# A nanobody against a YraN family protein

A glutamate sits on a β-strand of the target, right beside a phenylalanine, putting a charged group into a largely hydrophobic site. The target is a YraN family protein from Bdellovibrionales, possibly a single domain of it, and the binder is a 113-residue nanobody.

Target sequence: MIFLLQKNNWVLEFQRFKTVVAEVDLIFSKDDRIFLIEVKKLNDDWRAFQRVGRNQYFSLQKNLVYLSTRLPAFRFESFVCWVDRLNRISFVRVD

Starting nanobody: EVQLVESGGGVVQPGGSLRLSCVASRIGYNIFIMAWYRQTPGNQRDWLATITRAGSTIYADSVKGRFTVSRDNAKNTVYLQMNSLRPEDTALYYCRDTLNEYWGQGTLVTVSS

Numbering runs sequentially along each chain and follows no antibody scheme. All structures and effects here come from computation, and none from experiment.

That glutamate is target Glu13, and the nanobody's CDR2 loop starts out hydrogen-bonded to it. CDR1 lies across target Phe14, Phe17, Leu71 and Phe74, while CDR3 reaches the helix bearing target Arg70. Each candidate is built on, and compared with, the best design so far, the current lead. Swaps are always in the binder.

## CDR1 and the hydrophobic patch

The first candidate combines Asn30 to Phe with Glu101 to Ser. Asn30 rests against target Phe14, and Glu101, in CDR3, only grazes target Arg70. Our model estimates that the pair leaves binding about the same, so neither is kept. Phe30 meets the same ring that asparagine did, and Ser101 has no steady partner, so the larger side chain seems to find little extra to hold.

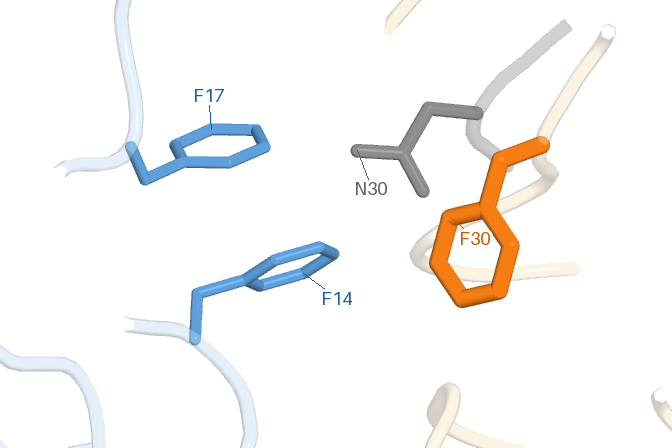
Asn30 to Phe beside target Phe14 and Phe17, with the old side chain gray, the new one orange and target residues blue. The close-ups each come from a single predicted structure, whose polar contacts are dashed; the discussion ignores those that don't recur across predictions.

Next is Ile33 to Phe, where the isoleucine lies against target Leu71 and Phe74. With this swap, predicted affinity climbs, and the candidate becomes the current lead. The ring keeps target Leu71 and trades Phe74 for Glu13 and Phe14. Binder Phe32 gives up some contacts, but binder Arg53 gains a hydrogen bond to the target Glu13 backbone, and Glu101 forms a salt bridge with target Arg70. The ring probably spans the gap between strand and helix better.

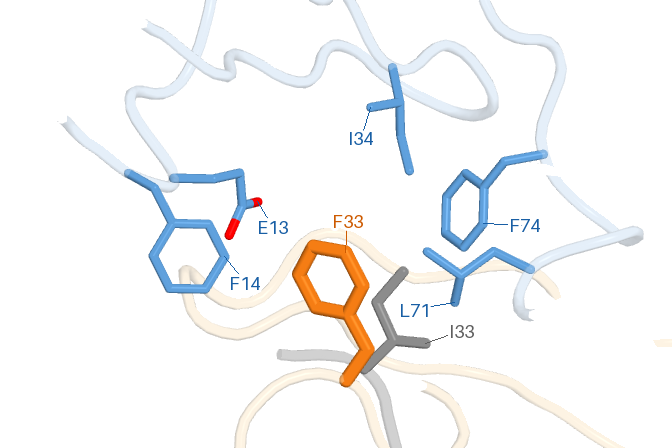
Ile33 to Phe among target Glu13, Phe14, Ile34, Leu71 and Phe74.

## CDR2 along the strands and loops

Ser56 to Thr alters a residue that hydrogen-bonds to target Ser29. The model suggests that this leaves affinity higher than before, and the swap is carried forward. Threonine keeps the bond and also nestles against target Ser29 and Asp31. Its extra methyl group likely adds packing at no cost to the hydroxyl.

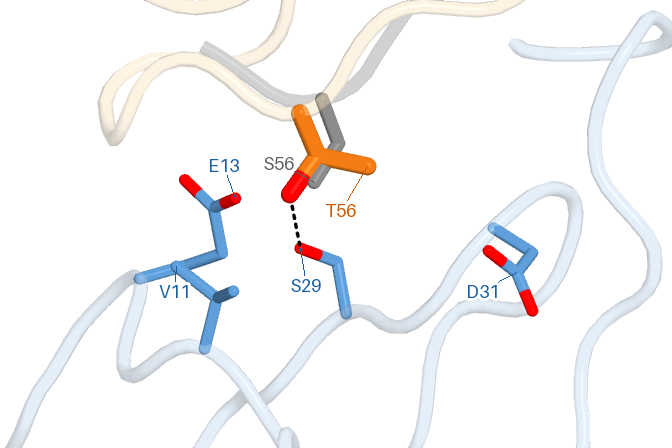
Ser56 to Thr near target Val11, Glu13, Ser29 and Asp31.

Thr52 to His replaces a side chain that hydrogen-bonds to target Glu13 and touches both it and target Phe74. The swap looks very damaging to predicted binding and is dropped. No reliable pose emerges, so there are no new contacts to read. I suspect that an imidazole is too bulky for the space threonine occupies.

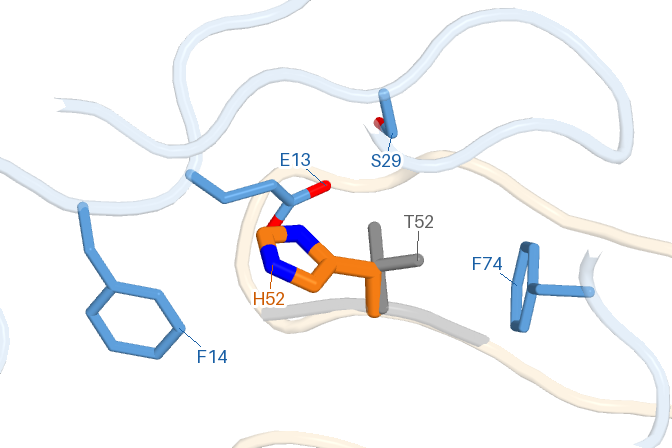
Thr52 to His, laid onto the earlier design's pose, with target Glu13, Phe14, Ser29 and Phe74.

Thr50 to Ala and Ile58 to Val come together. Both original residues lean on target Phe74, and Ile58 also reaches target Asp32 and Ala73. The pair improves modelled affinity, and both join the current lead. The smaller side chains still touch target Phe74, and Val58 keeps Asp32 while letting go of Ala73. No new contact explains the gain. Less bulk may let this face settle more comfortably, but neither swap can be credited alone.

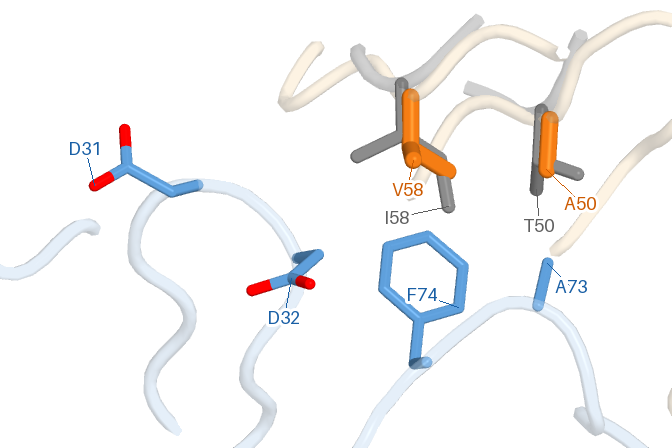
Ile58 to Val and Thr50 to Ala, with target Asp31, Asp32, Ala73 and Phe74.

## Around target Phe14 and Ser29

Phe33 to Tyr adds a hydroxyl to the CDR1 ring, which now sits against target Phe14 and Leu71. Following this swap, the target is expected to be bound far worse than by the current lead, so phenylalanine stays. Tyr33 leaves target Phe14 and lies on Leu71, Ala73 and Phe74. Binder Ala50 loses target Phe74, and Arg53 loses its bond to the target Leu12 backbone. The hydroxyl presumably fits poorly in the hydrophobic patch, forcing a rearrangement that new contacts from binder Phe32 and Thr98 do not repay.

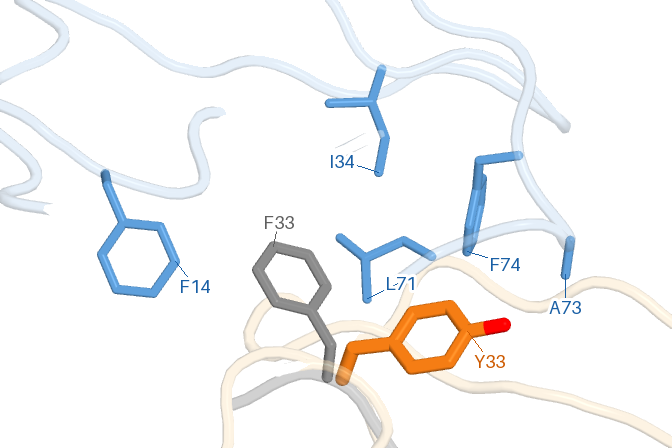
Phe33 to Tyr among target Phe14, Ile34, Leu71, Ala73 and Phe74.

Arg53 to Phe changes a CDR2 side chain that hydrogen-bonds to the backbone of target Leu12 and Glu13 and lies along Glu13 and Phe14. We estimate essentially no change in binding, and the current lead keeps arginine. Phe53 loses the side-chain bonds but retains the main-chain bond to target Glu13 and the contact with Phe14, while binder Ala54 closes onto Glu13. Aromatic packing may make up for the missing polar interactions.

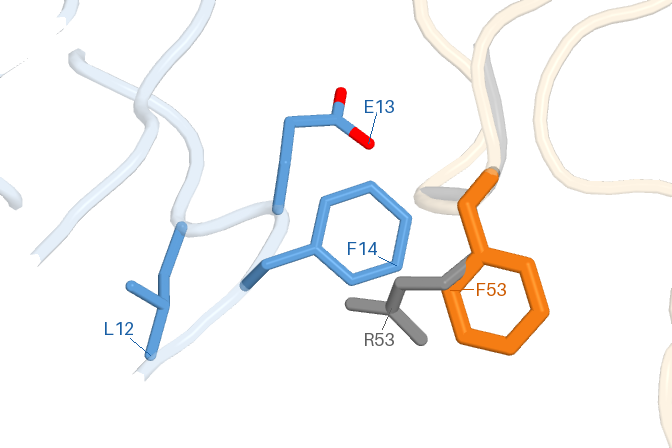
Arg53 to Phe beside target Leu12, Glu13 and Phe14.

Further along CDR2, Thr56 to Ile is paired with Thr57 to Leu. Thr56 bonds to target Ser29 and presses on Asp31, which Thr57 merely brushes. Where these swaps are made, computed affinity slips, and neither is retained. Ile56 touches target Val11 and Asp31 without the hydrogen bond, and Leu57 makes no lasting contact. The lost hydroxyl at 56 is the likelier cause, although the pair does not isolate it.

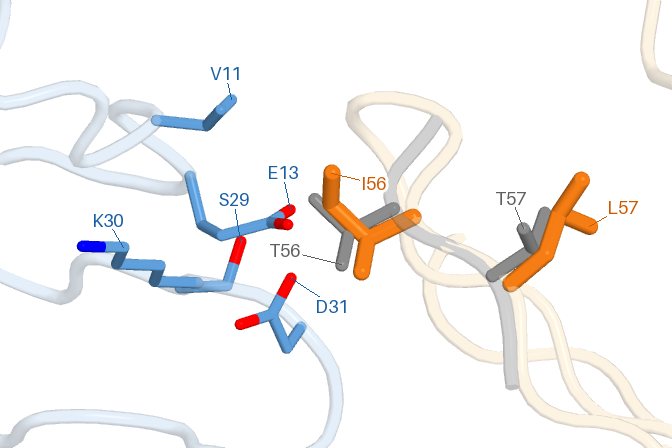
Thr56 to Ile and Thr57 to Leu, with target Val11, Glu13, Ser29, Lys30 and Asp31.

Phe33 to Leu puts an aliphatic side chain in place of the ring touching target Phe14 and Leu71. The model puts affinity far lower than before, and the swap is set aside. The complex has no trustworthy pose. Leucine may lack the reach and flat surface of phenylalanine, but since the starting isoleucine does support a pose, shape probably matters as well as size.

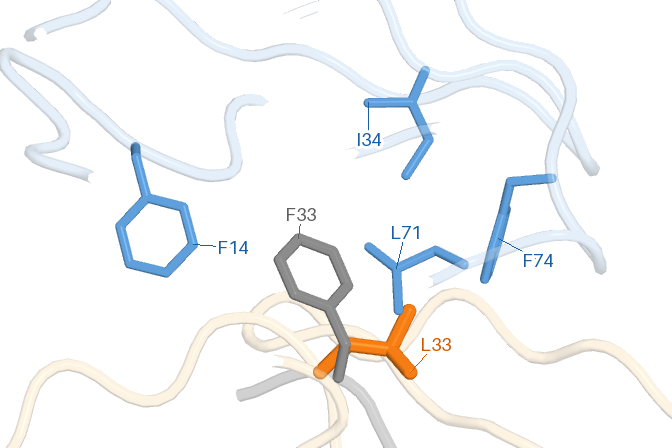
Phe33 to Leu among target Phe14, Ile34, Leu71 and Phe74.

Thr56 to Lys brings a long, positive side chain to the position that bonds to target Ser29 and touches Asp31. This seems to hurt predicted binding, so threonine remains. Lys56 touches only target Val11 and forms no salt bridge with the nearby aspartate. Like isoleucine, it gives up the bond to target Ser29, which suggests that a short side chain with a hydroxyl suits this spot.

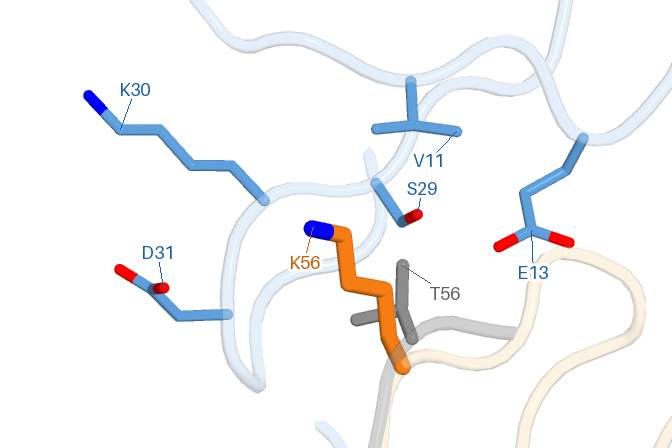
Thr56 to Lys near target Val11, Glu13, Ser29, Lys30 and Asp31.

Arg53 to Val shortens the side chain that reaches the backbone of target Leu12 and Glu13 and covers Phe14. The swap weakens modelled affinity and is not kept. Val53 retains the main-chain bond to target Glu13 and the Phe14 contact, just as phenylalanine does, but binder Phe32 comes off target Phe17. Valine may offer too little surface to compensate for arginine's hydrogen bonds.

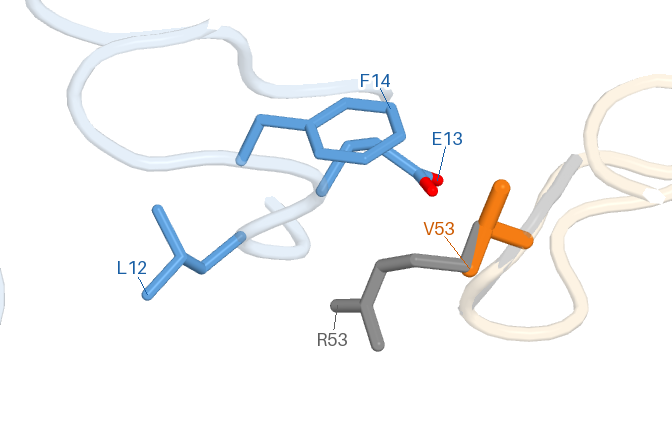
Arg53 to Val beside target Leu12, Glu13 and Phe14.

## The Glu13 strand and the Arg70 helix

Thr52 to Ala comes with Glu101 to Leu. Thr52 bonds to target Glu13 and touches Phe74, while Glu101 makes the salt bridge with target Arg70. After these swaps, the target is predicted to be held less well than by the current lead, which stands. Ala52 hardly reaches either former partner, and Leu101 lies against target Arg70 with no charge to offer. Two polar interactions disappear at once, and either could account for the decline.

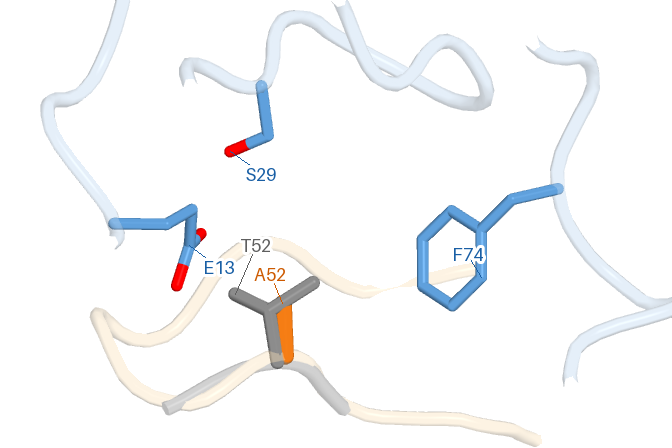
Thr52 to Ala with target Glu13, Ser29 and Phe74.

Thr52 to Arg and Arg53 to Ser change neighbours that both hydrogen-bond to target Glu13 and that touch target Phe74 and Phe14, respectively. Our model estimates that binding is greatly diminished, and both are discarded. It cannot place this nanobody with confidence. Arginine could complement a glutamate in principle, but it may not fit at 52, and serine probably loses much of the packing at 53. Their shares cannot be separated.

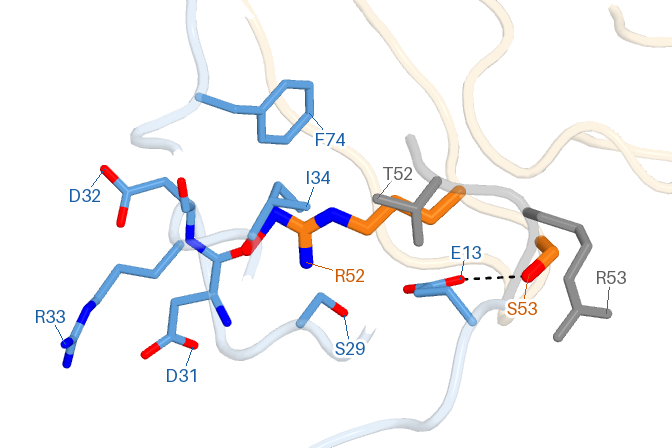
Thr52 to Arg and Arg53 to Ser, with target Glu13, Ser29, Asp31, Asp32, Arg33, Ile34 and Phe74.

Phe32 to Leu in CDR1 is combined with Leu99 to Val in CDR3. Both original residues contact target Phe17, with Phe32 also on target Phe14 and Leu99 on target Arg70. With both made, expected affinity falls, and the current lead is unchanged. Leu32 keeps only target Phe14, and Val99 shifts to target Leu71. Neither now reaches Phe17, which plausibly explains the loss, though either swap might dominate.

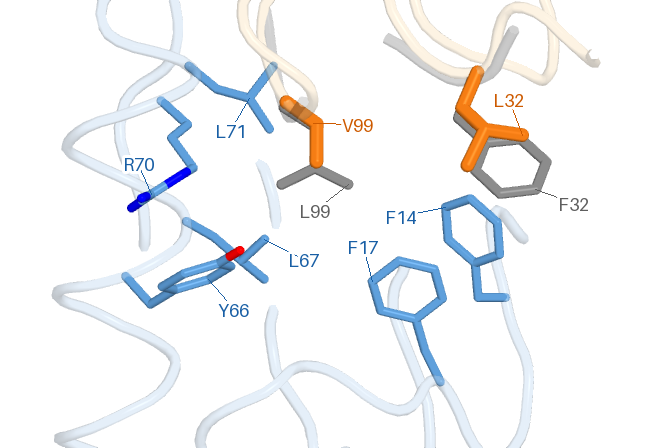
Leu99 to Val and Phe32 to Leu, with target Phe14, Phe17, Tyr66, Leu67, Arg70 and Leu71.

## The CDR2 turn and its flanks

Thr57 to Lys changes a residue that just skims target Asp31. The model suggests that affinity stays about where it was, and the swap is not adopted. Lysine makes the same glancing contact without a salt bridge, probably because this side chain points mostly toward solvent.

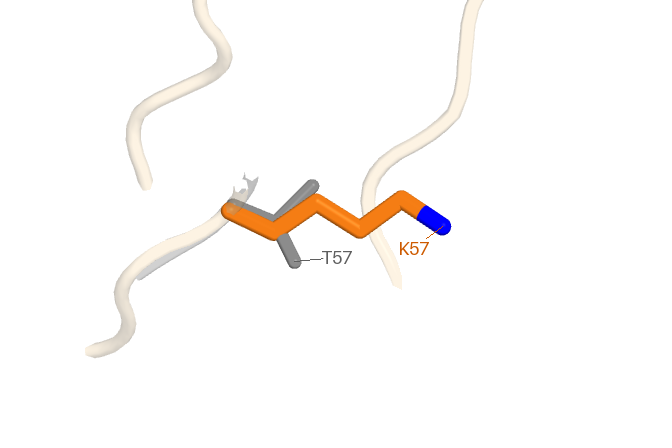
Thr57 to Lys, with no target residue close enough to be drawn.

Thr52 to Asn offers an amide in place of the hydroxyl that bonds to target Glu13, next to target Phe74. This appears to hurt predicted binding severely, and threonine stays. There is no dependable pose to inspect. Asparagine can also donate a hydrogen bond, so polarity alone seems insufficient. Taken with histidine, alanine and arginine, it points to a need for threonine's compact shape and precisely placed hydroxyl.

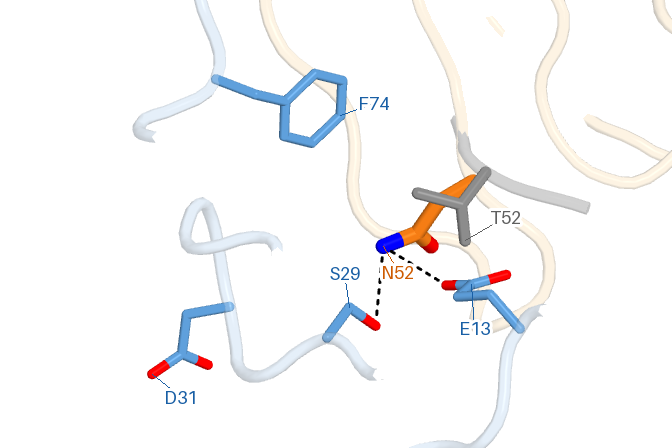
Thr52 to Asn with target Glu13, Ser29, Asp31 and Phe74.

Ala54 to Asp alters a residue whose main chain hydrogen-bonds to target Glu13. Following this swap, the target is predicted to be bound far more weakly than by the current lead, so alanine is retained. No convincing pose is found. A likely reason is that the new carboxylate would sit close to that of Glu13, adding both repulsion and bulk.

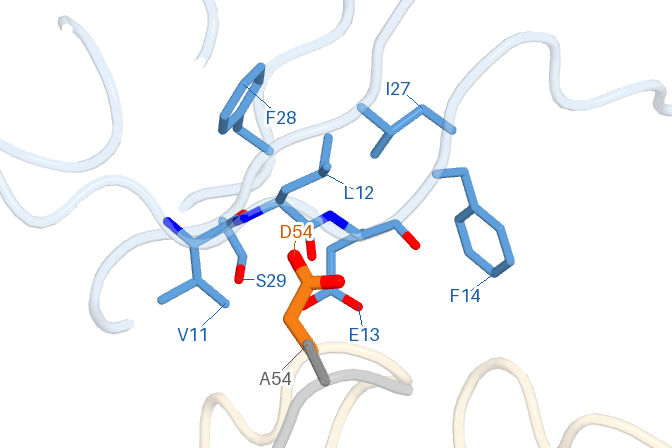
Ala54 to Asp, laid onto the earlier design's pose, with target residues including Val11, Leu12, Glu13, Phe14 and Ser29.

## The whole interface

The best design carries Ile33 to Phe, Thr50 to Ala, Ser56 to Thr and Ile58 to Val. It is predicted to bind far better than the starting nanobody, with moderate confidence in the modelled interface.

Final nanobody: EVQLVESGGGVVQPGGSLRLSCVASRIGYNIFFMAWYRQTPGNQRDWLAAITRAGTTVYADSVKGRFTVSRDNAKNTVYLQMNSLRPEDTALYYCRDTLNEYWGQGTLVTVSS

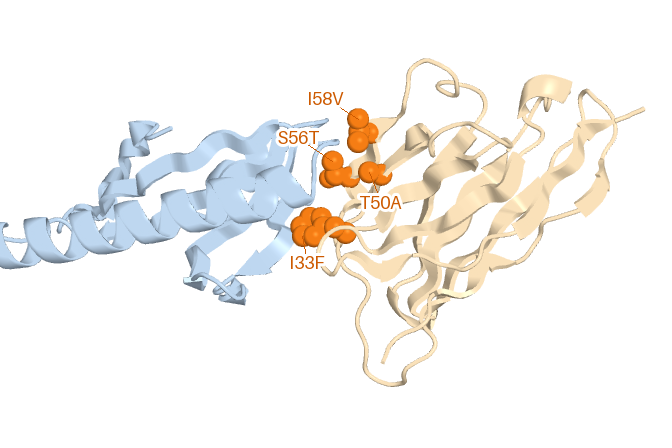
The final complex, with the target pale blue, the binder pale orange and the side chains that differ from the start as orange spheres.

The predictions favor a binder that holds target Glu13 with CDR2. That means threonine at 52, a large side chain such as arginine or phenylalanine at 53 against target Phe14, and a small, uncharged alanine at 54. Threonine is preferred at 56, where it bonds to target Ser29, and alanine at 50 together with valine at 58 suits the surface around target Phe74.

On the hydrophobic patch, they favor phenylalanine at binder position 33, bridging target Phe14 and Leu71, with binder Phe32 and Leu99 covering target Phe17. Binder Glu101 pairs with target Arg70, though its contribution is never isolated. Positions 30 and 57 appear more tolerant.

The changes to avoid, by these predictions, are replacing Thr52, putting an acid at 54, using tyrosine or leucine at 33, removing the hydroxyl at 56, shrinking 53 to valine, and trimming 32 and 99 together.